# Designing a minibinder for RusA

The target is the bacterial crossover junction endodeoxyribonuclease RusA.

Target sequence: MVELDLPFPPSVNTYWRKYGNRIVLSKQAKEFKAAVMSRRAGKFGDKRLGVSITLHAPTKRKYDLDNRLKALFDALQTAGVFDDDEQIDFINVQRGEIKKGGACVVKIWEVA

Starting binder: SDFATEEEMYQEIRSILRVIFKDKDLADQLAGLIARSDKMSKAEFKRRMLAVGAKMSPKDRRAFRDFFANIMAVYDQ

Predicted starting complex, target first:
Amino acid sequence: MVELDLPFPPSVNTYWRKYGNRIVLSKQAKEFKAAVMSRRAGKFGDKRLGVSITLHAPTKRKYDLDNRLKALFDALQTAGVFDDDEQIDFINVQRGEIKKGGACVVKIWEVA
Amino acid sequence: SDFATEEEMYQEIRSILRVIFKDKDLADQLAGLIARSDKMSKAEFKRRMLAVGAKMSPKDRRAFRDFFANIMAVYDQ
Repeated sequence: MVELDLPFPPSVNTYWRKYGNRIVLSKQAKEFKAAVMSRRAGKFGDKRLGVSITLHAPTKRKYDLDNRLKALFDALQTAGVFDDDEQIDFINVQRGEIKKGGACVVKIWEVA
Repeated sequence: SDFATEEEMYQEIRSILRVIFKDKDLADQLAGLIARSDKMSKAEFKRRMLAVGAKMSPKDRRAFRDFFANIMAVYDQ
């Protein structure tokens, strides 16, 4: 089992920005992916996985769970924690307490 | 720019698009278009993006609608 204490994921709705004539990932998306990479989490290869996620929003503002999860899975995939989110056979997602600055707790394990 | 090469840009974009879309081949085609968006006119980019979207299943097409709106809004900034 791997447990990660991560920043609050950005929304994929704000994943894109213009830089000159290019469409690139936003600063928030790049910073989040770098933060996940810096955790140096273990790598599961192509194993079947269970994932438990607790989202600690920074405020009471409404937010869309799936748009945050897409950003989280993109970052975990980029970091090489798993190869493809189709590897996830069990997923649990819950909203935790509001925390200053926001947070995201992720637990990942191999499903037998 | 944060990107060193077109290939590195493509791989970064491909990662998120494979999370968004179930059809991985079509997701990769969209990533290629975005990575090369600075090498075509707005009209050509829009046309090619819509052509890929037209090939999608109903589930991916709903995701494409939101994605395309976001991309074009950013393009027009």

All structures and outcomes here are computed predictions, not laboratory measurements.

## Around target W16 and N13

The starting binder is the first template, the design that receives the mutations. Its F67 rests against target W16, while its F3 has no steady contact. Would you expect F3L+F67H to destabilise the complex?

Yes, the complex is likely destabilised, and severely. No reliable binding pose emerges. Polar histidine may be a poor replacement for phenylalanine against tryptophan, though this round cannot separate the two mutations.

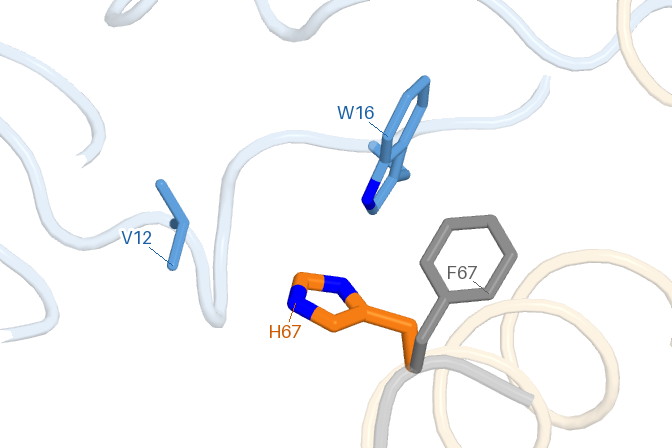
F67H is laid onto the template's pose near target V12 and W16, with the old side chain gray, the new one orange and target residues blue. In every panel, a dashed line is a polar contact in that particular model; the description keeps to bonds found in a majority of the models.

Binder L17 also touches target W16, while binder S1 has no regular partner. Hypothetically, would S1N+L17K make binding worse or better?

Far worse, by prediction, and the binder cannot be placed with confidence. A plausible cause is the cost of putting lysine's charge into a hydrophobic contact.

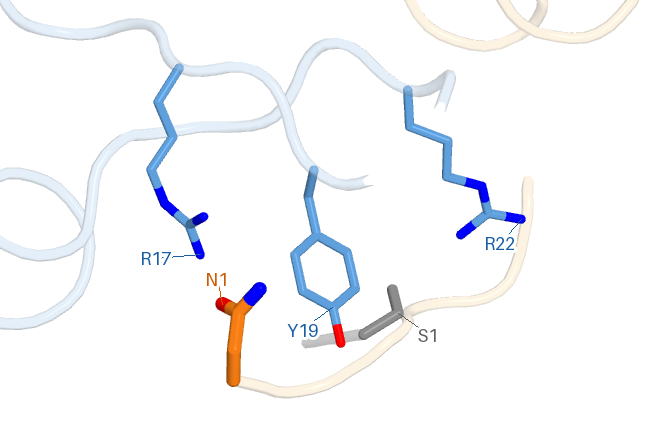
S1N is overlaid on the template's pose near target R17, Y19 and R22.

In binder helix 4, A63 makes no lasting contact and N70 only grazes target N13. Which tag fits A63E+N70I: better, worse or tie?

Better, as computed, and this becomes the template. Binder E63 forms a salt bridge with target K70, and binder I70 settles against target N13. Charge pairing, closer packing or both could account for the gain.

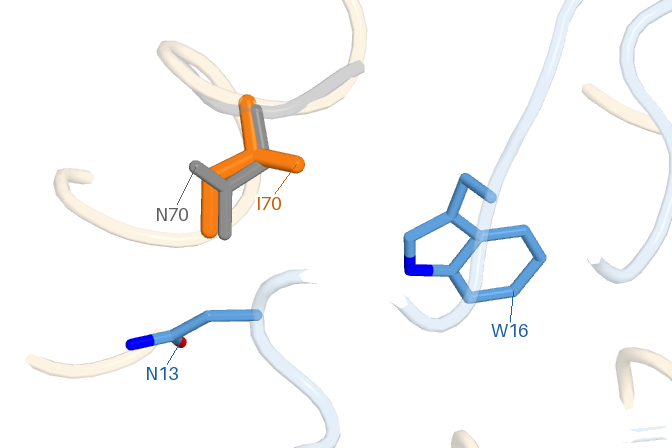
N70I is shown with target N13 and W16.

## The binder's N-terminal loop

In this template, binder F3 lies against target Y19, and binder S1 remains free. Is the S1D+F3N variant a weaker or stronger partner for the target?

Apparently neither, in the prediction, so the template stays. Binder D1 and N3 merely brush target K30 and R22, respectively. Binder D2 gains a salt bridge with target R17, packing against Y19 and a backbone hydrogen bond to R22, perhaps offsetting the lost ring.

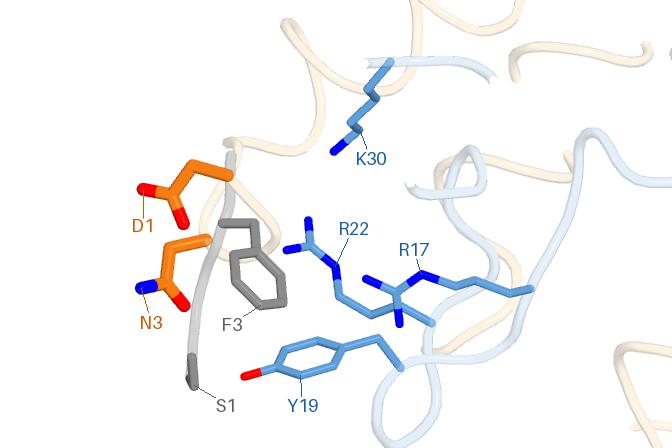
S1D+F3N appears with target R17, Y19, R22 and K30.

Binder F3 therefore still meets target Y19. Would you expect F3L alone to destabilise the complex?

No, stability likely stays about the same, and the mutation is not kept. Leucine preserves the contact with target Y19. This points to F67H as the trouble in the first round, although the template has since changed.

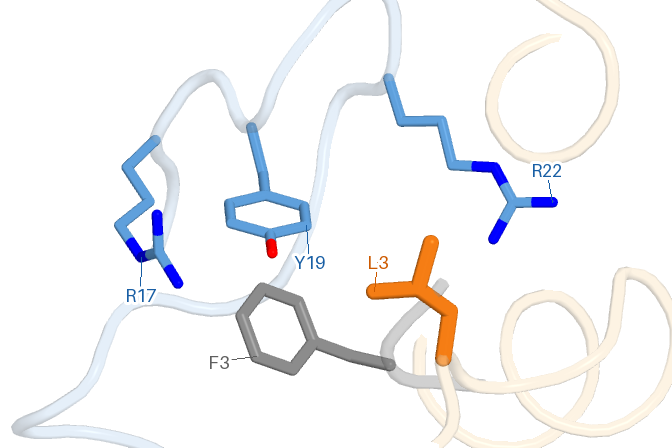
F3L is shown beside target R17, Y19 and R22.

## Binder helix 1 and its neighbours

Binder I16 nestles among target V12, Y15, W16 and D74, with a backbone hydrogen bond to D74. Binder F45 touches target I23. Would I16R+F45L make binding worse or better?

Much worse, the prediction says, with no dependable pose. Arginine is probably too long and polar for this largely hydrophobic pocket, despite the nearby aspartate. F45L may add to the damage.

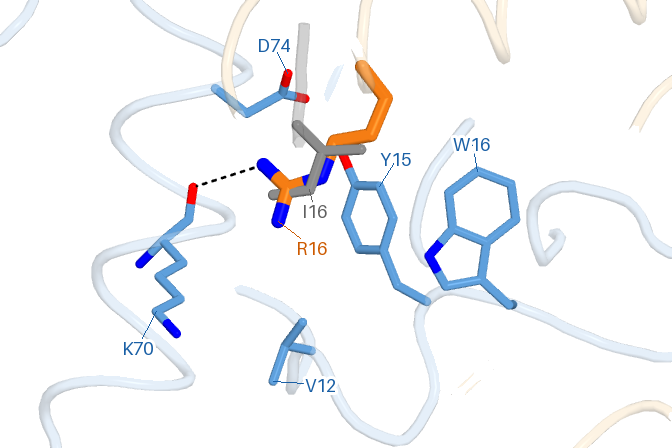
I16R is drawn among target V12, Y15, W16, K70 and D74.

Binder L17 leans on target W16, and binder V19 on target K70, F73 and D74. How would you tag L17R+V19R: better, worse or tie?

Worse, by a wide predicted margin. No convincing pose is found. Both sites held nonpolar side chains, and burying two bulky, charged arginines there would likely be costly.

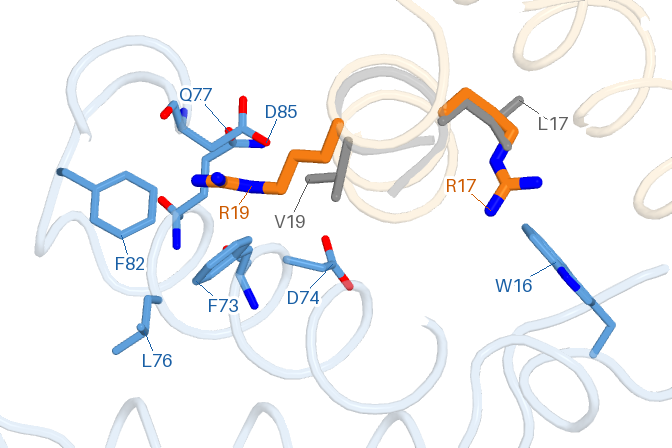
L17R+V19R is laid onto the template's pose near target residues including W16, F73, D74 and Q77.

Like binder L17, binder V74 contacts target W16, and it also reaches target R17, K18 and I23. Is L17F+V74A a weaker or stronger partner?

Much weaker, it appears from the modelling. Binder F17 still meets target W16, but binder A74 only skims target K18. Alanine seems too small to fill valine's place, though phenylalanine could also crowd its surroundings.

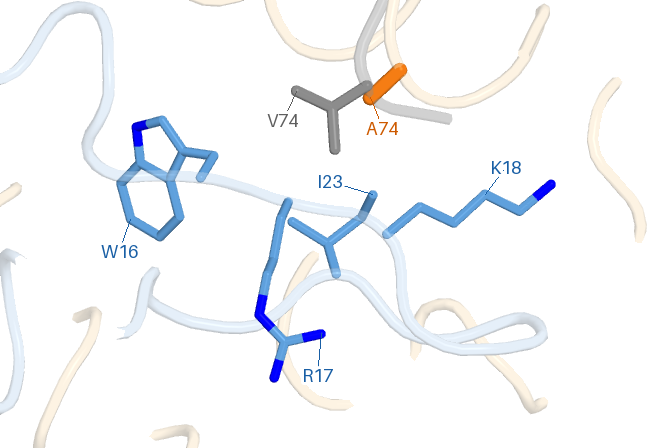
V74A is shown with target W16, R17, K18 and I23.

Binder I16 fills the pocket by target V12, Y15, W16 and D74, while binder K24, in helix 2, hardly reaches target D84. Would you expect I16S+K24I to destabilise the complex?

Yes, it is likely destabilised a great deal. Binder S16 now hydrogen-bonds to target K33, and binder I24 has no steady partner. Binder E12 loses target L25, and binder S15 loses hydrogen bonds to target D74 and Q77. New contacts, including a salt bridge from binder K22 to target D84, do not compensate. Small, polar serine probably fails to anchor the helix, letting it shift.

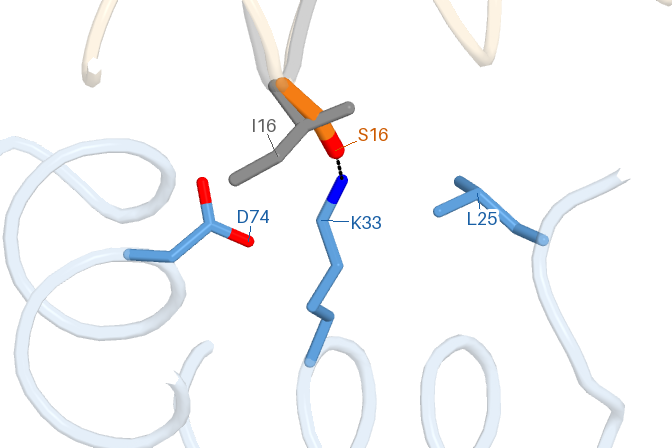
I16S is shown with target L25, K33 and D74, the old binder laid onto the new pose.

## Along target N21 to V24

Binder D2 lightly touches target R22, and binder loop residue D38 sits against target N21 and R22. Hypothetically, would D2H+D38S make binding worse or better?

Neither, as predicted, and the template stands. Binder H2 has no steady contact, and binder S38 retains only target N21. Neither acidic side chain seems essential.

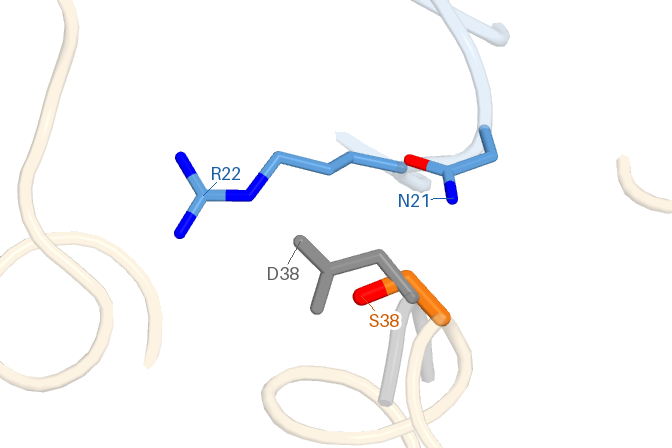
D38S appears beside target N21 and R22.

Binder M9, in helix 1, rests on target R22. Does M9N earn the tag better, worse or tie?

Better, by prediction, and it joins the template. Binder N9 hydrogen-bonds to the backbone of target I23 and packs against V24. Binder T5 gains a backbone hydrogen bond to target R22, while binder I71 loses target I23. Asparagine's amide probably helps by pairing with the strand's backbone in a way methionine cannot.

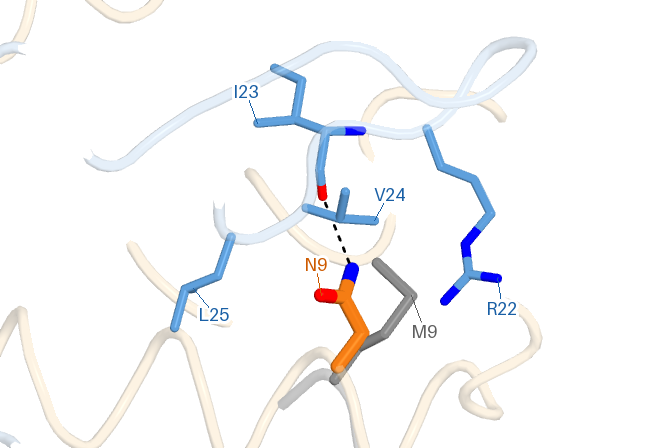
M9N is shown with target R22, I23, V24 and L25.

Binder F3 continues to lie against target Y19. Is F3N alone a weaker or stronger partner?

Apparently neither, as modelled, so it is not adopted. Binder N3 holds no steady contact, suggesting that the ring's packing contributes little.

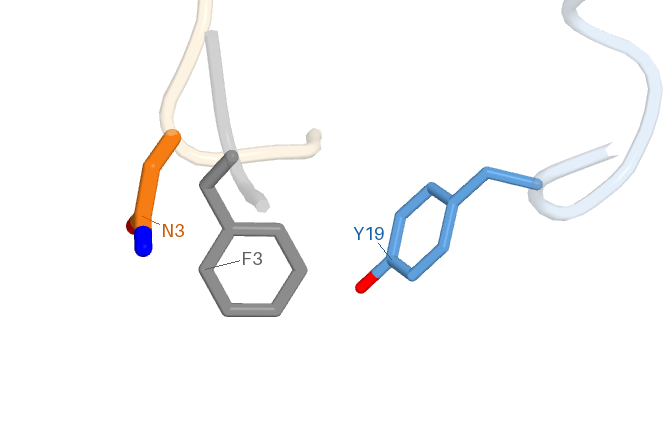
F3N is drawn with target Y19.

Binder I34, in helix 2, touches target I23, and binder L17 touches target W16. Would you expect L17F+I34Y to destabilise the complex?

Yes, a large loss of stability is predicted. Binder F17 keeps target W16, binder Y34 meets target W16 and I23, and binder I71 regains target I23. However, binder N9 and T5 lose their contacts with the target strand. The larger rings may wedge the surfaces out of alignment, though neither can be blamed alone.

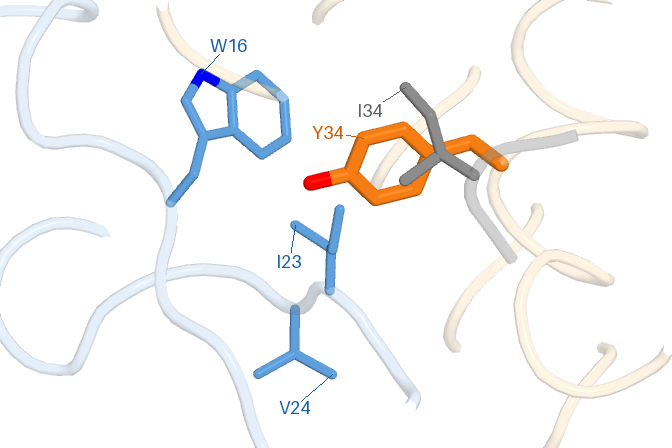
I34Y appears with target W16, I23 and V24.

Binder loop residue S37 only grazes target I23, and binder F3 lies on target Y19. Would F3N+S37V make binding worse or better?

Better, the prediction says, and both mutations enter the template. Binder V37 packs against target R22 and I23, binder N3 just brushes target Y19, and binder S1 gains a backbone hydrogen bond to target K30. Since F3N alone tied on the same template, valine's added nonpolar surface is the likely cause.

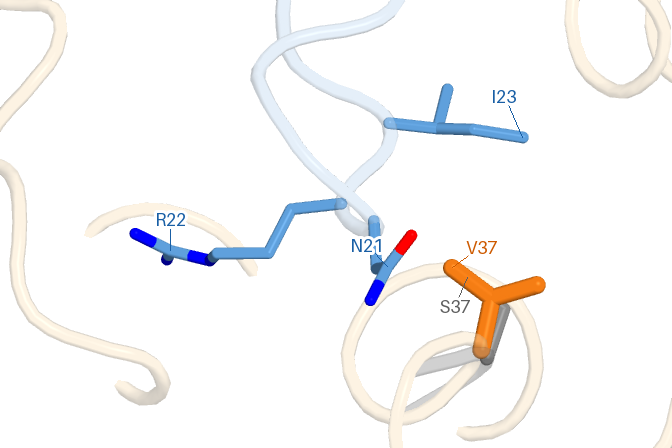
S37V is shown beside target N21, R22 and I23.

Binder A4, in the N-terminal loop, makes a backbone hydrogen bond to target R22. Which tag suits A4E: better, worse or tie?

A predicted tie, leaving the template unchanged. Binder E4 keeps that bond and adds a salt bridge with target K30. The contacts do not explain the tie, although salt bridges exposed to water often yield little.

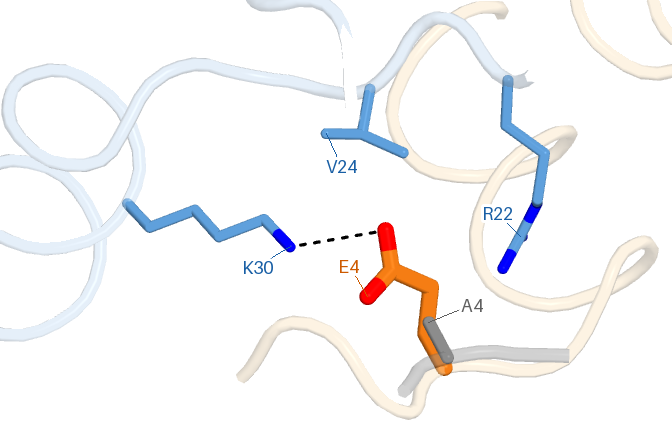
A4E is drawn with target R22, V24 and K30.

Binder I34 contacts target I23, and binder D38 contacts target N21 and R22. Is I34F+D38N a weaker or stronger partner?

Weaker, by prediction, so neither mutation is kept. Binder N38 retains both partners, binder F34 meets target W16 and I23, and binder F45 gains target I23. Yet binder V37 and V74 both lose target I23. As with tyrosine, a ring at binder position 34 may displace useful contacts, though D38N is not ruled out.

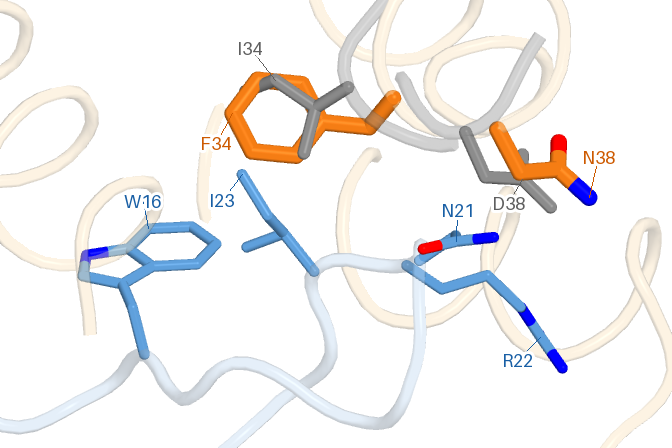
I34F+D38N is shown with target W16, N21, R22 and I23.

## The whole interface

The best design carries F3N+M9N+S37V+A63E+N70I and is predicted to be far better than the start, with a confidently modelled interface.

Its sequence is: SDNATEEENYQEIRSILRVIFKDKDLADQLAGLIARVDKMSKAEFKRRMLAVGAKMSPKDRREFRDFFAIIMAVYDQ

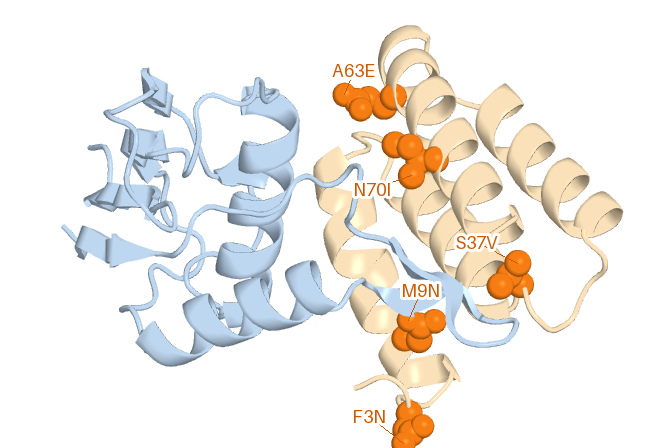
The final complex has the target in pale blue and the binder in pale orange, with side chains that differ from the start as orange spheres.

The predictions favor a hydrophobic cluster around target W16, built from binder I13, I16, L17, F67, I71 and V74. Alongside it, binder V19 packs against the target helix bearing F73, and binder S15 hydrogen-bonds to target D74, Q77 and T78.

Around target I23, they favor an amide at binder position 9 to bond with the backbone, and branched nonpolar side chains at binder positions 34 and 37. An acid at binder position 63, facing target K70, and isoleucine at 70, facing target N13, are favored as a pair. Binder positions 1 to 4 and 38 appear tolerant.

The predictions argue against charged or polar side chains at binder positions 16, 17, 19 and 67, aromatic rings at 17 and 34, and a smaller residue at 74. Each of these warnings is inferred from paired mutations, but together they suggest keeping the core nonpolar and closely matched in size to the space available.